The target was a phosphohydrolase from Ermolyevavirinae, a group of bacterial viruses; the chain modelled may be a single domain of the enzyme. The binder was a nanobody of 120 residues. None of the proteins described here was made or assayed: structures, contacts and binding outcomes alike were computed.

Target sequence: MKIEKLEHLLTTAEQWAKDLHHGQTYAFGDDYFEAHIKEVEKTVIELTRSDSYTRTDRYLARIVALLHDAVEDTDCTIAEIQRTFGTRIAQCVMNLTKVDKESWESQWSRATRDPISLVGKKADIMVNLRVSLANNRVNLIEKYTTGLRYLSL

Starting nanobody: DVQLVESGGGLVQAGGSLGLSCAASGTSSNVLITGWYRQAPGKQREMVATSLPGFGPWYADSAKGRFTISRDNAKNTVYLQMNSLKPEDTAVYYCNYIISGGGGKVKFYWGQGTQVTVSS

In silico complex, binder last:
């Protein structure tokens, strides 16, 4: 995929996430797009700096990070994501979308199906863990610590 | 059960340094997270530094670049090196151990606190 298309998809994903999460709040009433979605994108940028990630992978990781809660937390559908961003991005978002009554281990296992959804899930957990530690959220600290150990093997 | 004892607090001039330590006893297993928190008079307790084995440490913005968390696993001791101290760093500092309990739960252990006072 050409770099110009990846840059266009990244810009599109950012605009979608900003619009879809409009009016939603994160912990302590913070704006969801700025406090969570953008922080997850920043974290995947850091996690993908090594030479083991291609330039394409870095763009895909950022796009998936921006969209990772679109289906879970908004009216956006996997079909809409697939039509605009293609099959792989849609599959990664599906891997990151919680299923009702699903165990945390099942959710983490699905994230491992693609290296891009894996790094996206690591970033999501790291952002949530930092907030949970800062605010002494015991059950969430346990959840996210266990998730990081599971995904880092 | 687990007991935590902090030491190293005291009075220091602005721009100075202090090293805090926290020795844990009664633990033999699965320490998941160690950290340092502080509470200034009239303020809520805040995270200062956190260490998770296998990952880099996390610092509050106010501590980043000035404070360093480290751990000696053989001594079961966590440290906080505080440099370039400011009056705003004046607080009671608490160490924290988060340990895996049975049944997939975690247990939090807190020290008694050590006072750090930074004079201008």
């Amino acid at each position: 995929m050409k770099i110009e298309k990846l840059e266009h998809l990244l810009t599109t994903a950012e605009q979608w996430a900003k619009d879809l999460h409009h009016g939603q709040t994160y912990a302590f009433g913070d704006d969801y797009f700025e406090a969570h979605i953008k922080e997850v994108e920043k974290t995947v940028i850091e996690l993908t700096r090594s030479d083991s990630y291609t330039r394409t992978d870095r763009y895909l990781a950022r796009i998936v990070a921006l969209l990772h809660d679109a289906v879970e937390d908004t009216d956006c559908t996997i079909a809409e994501i697939q039509r605009t961003f293609g099959t792989r991005i849609a599959q990664c978002v599906m891997n990151l979308t919680k299923v009702d009554k699903e165990s945390w281990e099942s959710q983490w296992s699905r994230a491992t199906r693609d290296p891009i959804s894996l790094v996206g899930k690591k970033a999501d957990i790291m952002v949530n863990l930092r907030v949970s530690l800062a605010n002494n959220r015991v059950n969430l600290i346990e959840k996210y610590t266990t998730g990081l150990r599971y995904l880092s093997l | 059960d687990v007991q935590l004892v902090e030491s190293g607090g005291g009075l220091v001039q602005a721009g100075g340094s202090l090293g805090l330590s926290c020795a844990a006893s009664g633990t033999s297993s699965n320490v998941l997270i160690t950290g340092w928190y502080r509470q200034a008079p009239g303020k809520q307790r805040e995270m200062v530094a956190t260490s998770l084995p296998g990952f880099g440490p996390w610092y509050a913005d106010s501590a980043k670049g000035r404070f360093t968390i480290s751990r000696d696993n053989a001594k079961n001791t966590v440290y906080l090196q505080m440099n370039s101290l400011k009056p705003e760093d004046t607080a009671v500092y608490y160490c924290n151990y988060i340990i895996s309990g049975g049944g997939g739960k975690v247990k939090f252990y807190w020290g008694q606190g050590t006072q750090v006072t930074v004079s201008s």

Residues were numbered sequentially along each chain, not by an antibody scheme. The site was built mainly from helices. Target L47, M126, L129, L133, I141 and L148 gave it a greasy character, while E142, K122, R130 and R149 supplied charge and T145 and T146 supplied polarity. In the starting model, binder L32 and I33 (CDR1) met T145 and its neighbours, with I33 also reaching L129 and L133. F55 and W58 (CDR2) covered L148, S152, M126, L129 and L133. V106 and F108 (CDR3) lay against E142, V138 and I141, and framework Y37 formed an H-bond to the backbone of L133. This design was the first template.

**Variant 1: K105R**

The mutation replaced one basic CDR3 residue with another. K105 had only grazed target E142. In silico, the variant performed level with the template, which was retained. R105 touched E142 just as lightly, and F55 gained a contact with M126. The preserved positive charge probably explains why so little changed.

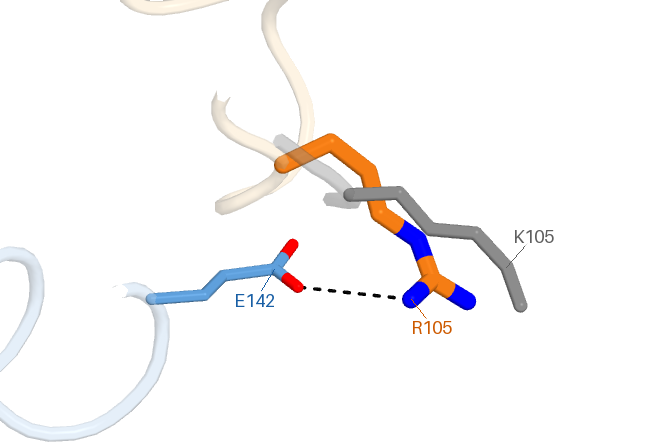
K105R in close-up, with target E142 drawn; the old side chain is gray, the new one orange and the target blue. Throughout, dashed lines are the polar contacts of just the one model drawn; only those that persist from model to model count as bonds in the text.

**Variant 2: L32E**

In CDR1, L32 had rested against target T145 and R149, and the mutation put an acidic side chain in its place. The variant neither outperformed nor underperformed the template in silico, so the template stood. E32 was modelled in a salt bridge with R149, and M47 and F55 gained contacts with A134 and M126. The new charge pairing may have offset the loss of leucine's greasy contact.

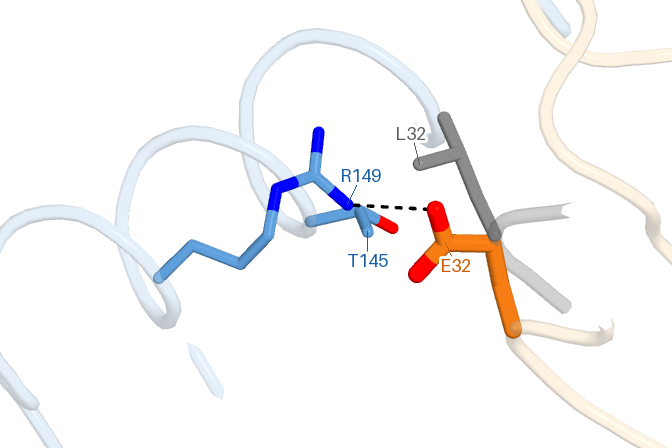
L32E in close-up, with target T145 and R149 drawn.

**Variant 3: I33E + K105M**

I33 had sat against target L129, L133 and T145, whereas K105 had only skimmed E142. The mutations brought an acid to CDR1 and a neutral, greasy side chain to CDR3. The pair underperformed the template in silico and was set aside. The model gave no dependable placement for the variant, so its contacts could not be read. A charged residue facing two leucines is a plausible cause, although the two mutations were not separated.

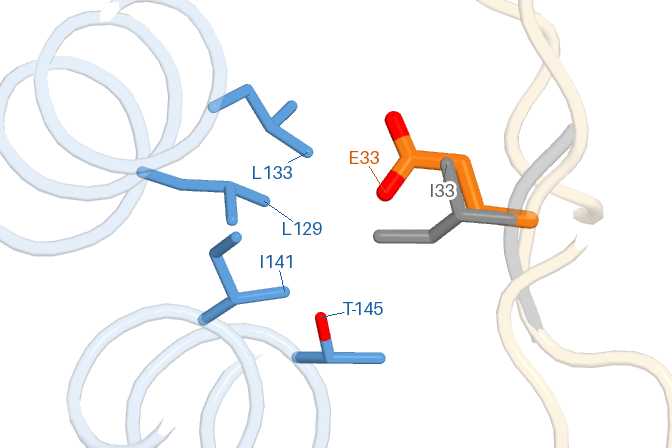
I33E in close-up, the variant laid onto the earlier design's pose, with target L129, L133, I141 and T145 drawn.

**Variant 4: G104N**

G104, in CDR3, had no side chain to offer and made only slight contact with target E142. The mutation introduced a neutral, polar one. In silico the variant outperformed the template and replaced it. N104 formed an H-bond to T146 and lay against it, and F55 again reached M126. The likely benefit was a polar group able to pair with the threonine, which glycine lacked.

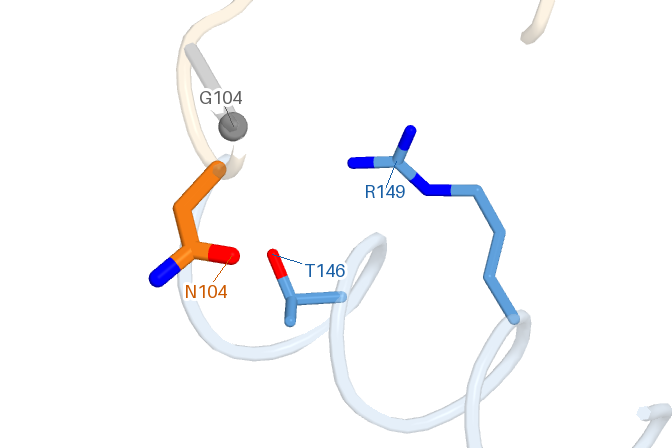
G104N in close-up, the old binder laid onto the new pose, with target T146 and R149 drawn.

**Variant 5: F55I + G103R**

In the new template, F55 of CDR2 lay against target L47 and M126, and G103 of CDR3 came only marginally near R149. The mutations exchanged the aromatic ring for a branched aliphatic chain and the glycine for a long, basic one. The variant underperformed by a wide margin in silico, and the template was kept. No reliable pose emerged to show why. Placing a positive charge near R149 may have been unfavorable, but the loss of the ring could equally have contributed.

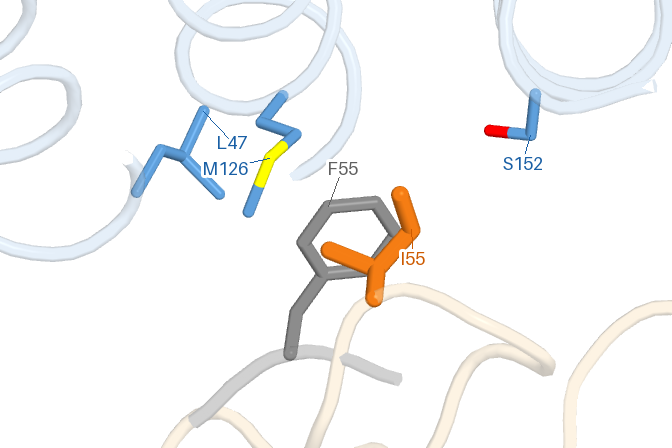
F55I in close-up, with target L47, M126 and S152 drawn.

**Variant 6: F55L + W58D**

Both mutations fell in CDR2. F55 had contacted target L47 and M126, and W58 had covered M126, L129 and R130. Leucine kept position 55 greasy but not aromatic, while aspartate made position 58 small and acidic. In silico this variant also fell far short of the template, which remained in place. Its pose was too uncertain to interpret. Losing the large tryptophan surface probably hurt, though the share due to each mutation is unknown.

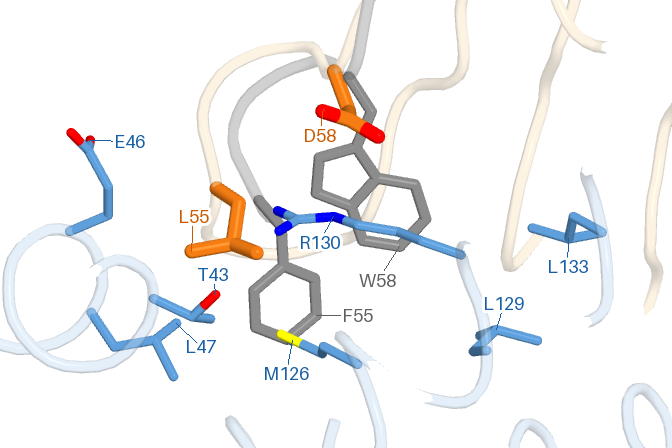
F55L and W58D in close-up, with target T43, E46, L47, M126, L129, R130 and L133 drawn.

**Variant 7: T50L + F108Q**

T50, in CDR2, had made only passing contact with target L133. F108, in CDR3, had lain against V138 and I141. The mutations made the first position greasier and the second polar. The variant outperformed the template by a large margin in silico and became the new template. L50 settled against R130 and L133, and Q108 formed an H-bond to N136. L52 and F55 gained contacts with M126 and K122, while I33 lost L133. Added greasy contact at 50 and polar pairing at 108 may both have helped; the pair was never split.

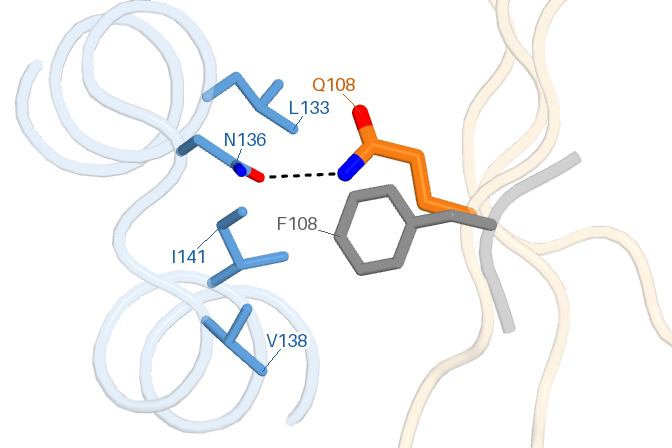
F108Q in close-up, with target L133, N136, V138 and I141 drawn.

**Variant 8: V106H**

V106, in CDR3, had lain against target E142 and T145, and its backbone had formed an H-bond to E142. The mutation substituted a larger, more polar side chain. Alone, it caused the variant to underperform the template severely in silico, and the template was unchanged. The pose could not be trusted, so the fate of those contacts is unknown. Histidine's size and polarity may have suited this spot poorly.

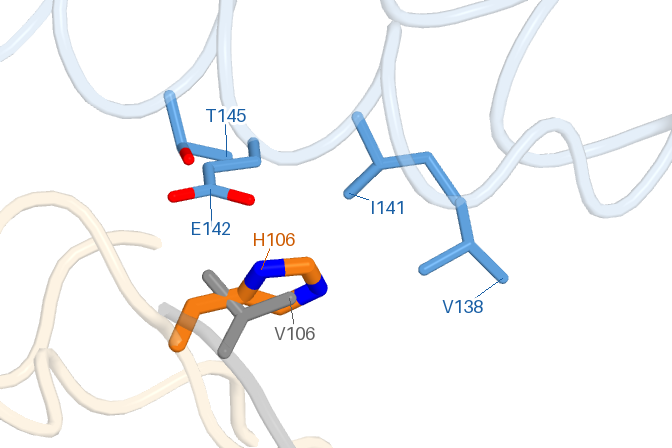
V106H in close-up, with target V138, I141, E142 and T145 drawn.

**Variant 9: P53M + I98L**

P53, in CDR2, had only brushed target L148 and S152, while I98, in CDR3, had rested against L133. Both replacements were greasy. In silico, the variant and the template were about equal, and the template was retained. M53 gained contact with R149 and a backbone H-bond to S152. Against that, L98 touched the target only lightly, L50 lost L133, F55 lost S152, and V106 lost its backbone H-bond to E142. The gains and losses may simply have balanced.

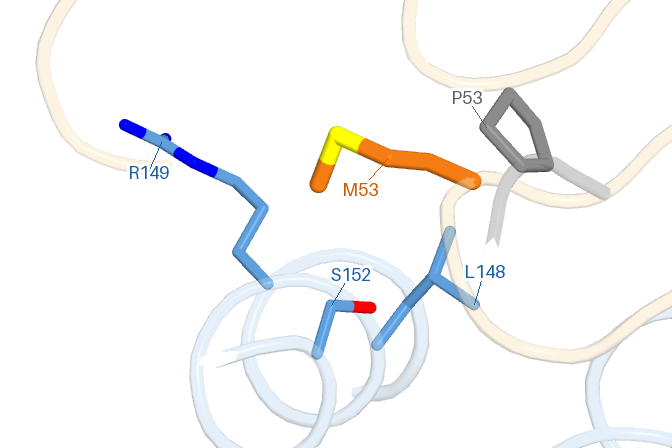
P53M in close-up, with target L148, R149 and S152 drawn.

**Variant 10: L52I + F55Y**

Both mutations were conservative changes in CDR2. L52 had contacted target M126 and L148; F55 had lain across K122, M126, L148 and S152. The first kept an aliphatic side chain, and the second added a hydroxyl to the ring. The variant outperformed the template in silico and took its place. I52 kept only L148, but Y55 covered L47, K122, M126 and L148 and formed an H-bond to the backbone of L148. I33 regained L133, while V106 lost T145. Tyrosine's added polarity is a likely contributor, although L52I was not tested apart from it.

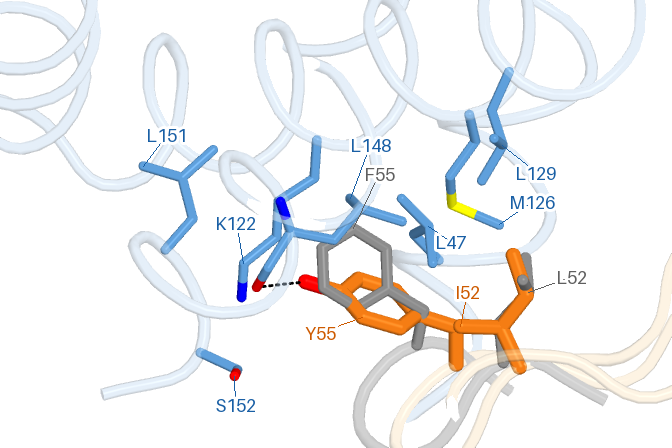
F55Y and L52I in close-up, with target L47, K122, M126, L129, L148, L151 and S152 drawn.

**Variant 11: S100G**

S100, in CDR3, had made only fleeting contact with target R149, and the mutation removed its side chain. In silico, the variant kept pace with the template without passing it, so no replacement was made. G100 had no lasting contact with the target. So little had been touching there that little was probably lost.

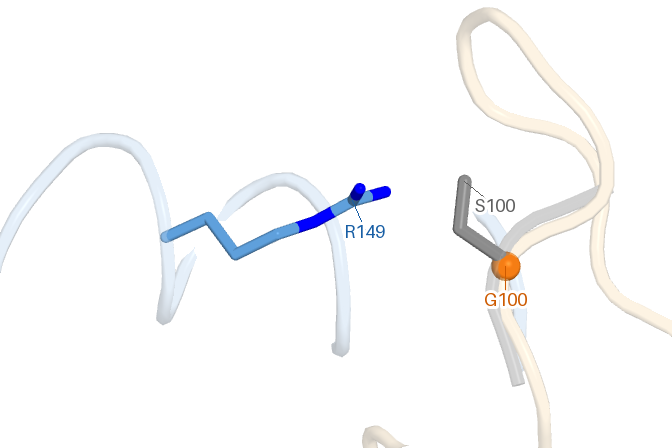
S100G in close-up, with target R149 drawn.

**Variant 12: N104F + V106P**

Both mutations altered CDR3. N104 had held its H-bond to target T146, and V106 had lain against E142 with a backbone H-bond to it. Phenylalanine and proline took their places. The variant greatly underperformed the template in silico and was not carried forward. F104 merely grazed E142, P106 still lay against E142 but without the backbone H-bond, and I33 lost L133. Phenylalanine's lack of a polar group probably cost the T146 pairing, but the blame cannot be divided between the mutations.

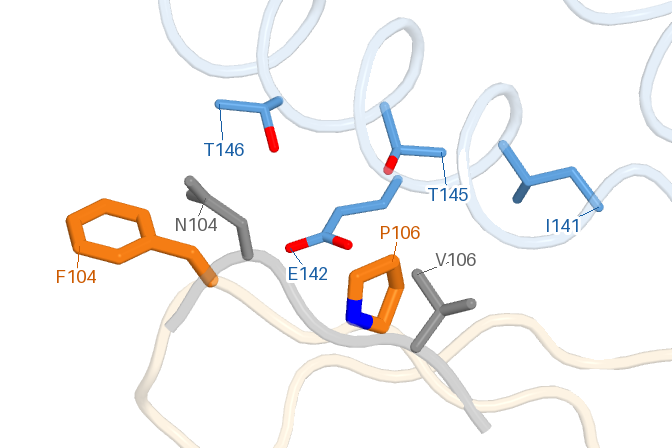
V106P and N104F in close-up, with target I141, E142, T145 and T146 drawn.

**Variant 13: Y55F + W58Y**

Y55 had covered target L47, K122, M126 and L148 and formed an H-bond to the L148 backbone; W58 had lain against R130. Each mutation exchanged one aromatic residue for another. The variant underperformed in silico, and the template held. F55 kept K122, M126 and L148 but lost L47 and the H-bond, whereas Y58 still met R130. The missing hydroxyl at 55 is a reasonable suspect, with the smaller ring at 58 not excluded.

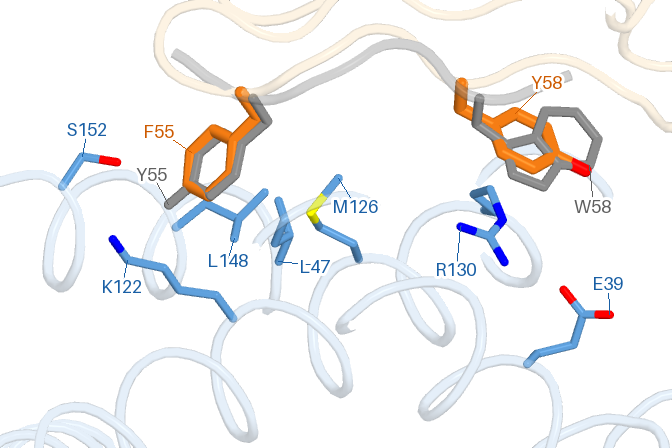
Y55F and W58Y in close-up, with target E39, L47, K122, M126, R130, L148 and S152 drawn.

**Variant 14: N104W + V106K**

The same two CDR3 positions were changed again, with N104 bound to target T146 and V106 to E142 as before. This time a large aromatic residue and a long basic one were introduced. In silico the variant underperformed the template heavily, leaving it in place. No dependable pose was available. The bulk of both new side chains may have been hard to accommodate, and even a positive charge near E142 brought no overall gain.

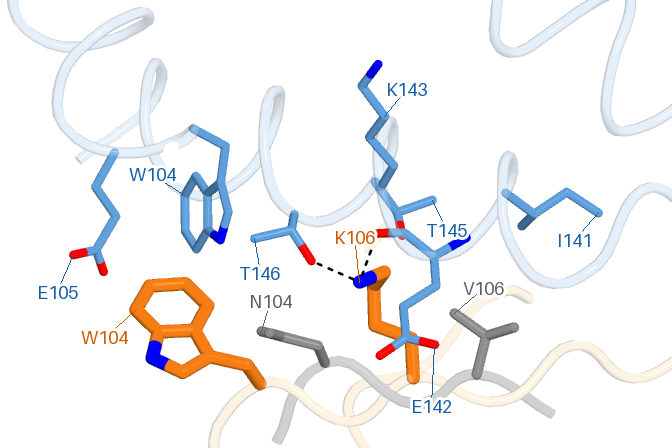
V106K and N104W in close-up, with target W104, E105, I141, E142, K143, T145 and T146 drawn.

**Variant 15: S100G + N104D**

S100 had barely met target R149, while N104 had formed its H-bond to T146. The mutations removed one side chain and gave the other a negative charge. The variant underperformed the template in silico and was rejected. Neither new residue kept a steady contact; the K105 salt bridge and V106 backbone H-bond to E142 also disappeared, as did the M47 contact with A134, though Y55 gained S152. Since S100G alone had been neutral, N104D was the likelier cause, perhaps through repulsion between its charge and nearby E142.

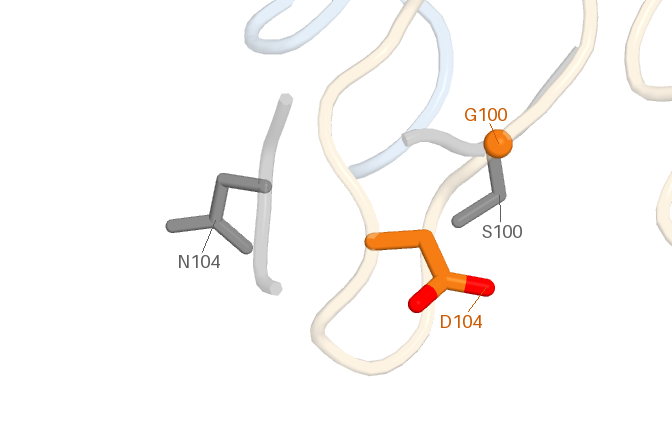
N104D and S100G in close-up, the old binder laid onto the new pose, with no target residue close enough to be drawn.

**The final design and what the site favored**

The best design was therefore the template set by variant 10, carrying T50L, L52I, F55Y, G104N and F108Q. It outperformed the starting nanobody by a large margin in silico, with a confidently modelled interface.

Final nanobody: DVQLVESGGGLVQAGGSLGLSCAASGTSSNVLITGWYRQAPGKQREMVALSIPGYGPWYADSAKGRFTISRDNAKNTVYLQMNSLKPEDTAVYYCNYIISGGGNKVKQYWGQGTQVTVSS

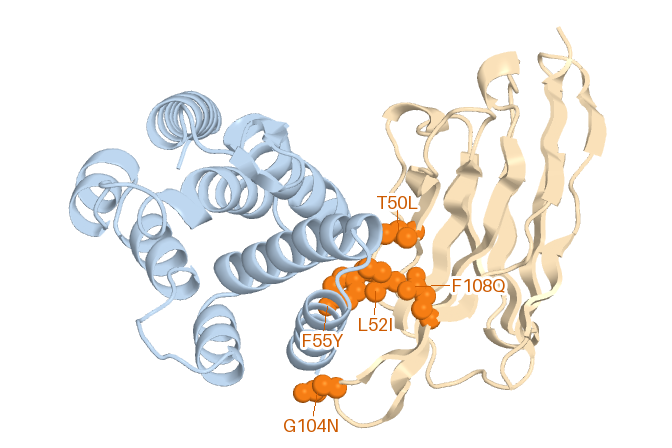
The whole final complex, with the target in pale blue, the binder in pale orange and the side chains that differ from the start as orange spheres.

The predictions favored a greasy core edged with specific polar contacts. At binder position 55, they favored an aromatic residue, preferably tyrosine, which lay over target L47, K122, M126 and L148 and bonded to the L148 backbone. Isoleucine, leucine and phenylalanine all accompanied losses there, though always beside a second mutation. Tryptophan was the safest choice at 58, with the same reservation. Leucine at 50, against R130 and L133, and glutamine at 108, bonded to N136, arrived together in a much improved design.

In CDR3, asparagine suited 104, where it paired with T146; glycine was weaker, aspartate probably harmful, and large aromatics failed in company with changes at 106. Valine was favored at 106, beside E142: histidine alone was very damaging there, and proline and lysine appeared only in poor pairs. A basic residue served at 105, where lysine and arginine ranked alike in the starting design.

Position 33 favored a greasy residue facing L129 and L133, though its glutamate variant also changed 105. Positions 32 and 100 were more forgiving, since L32E and S100G each left the predicted ranking about level. Overall, the predictions advised against acids at 104 and, less certainly, at 33 and 58, and against disturbing V106.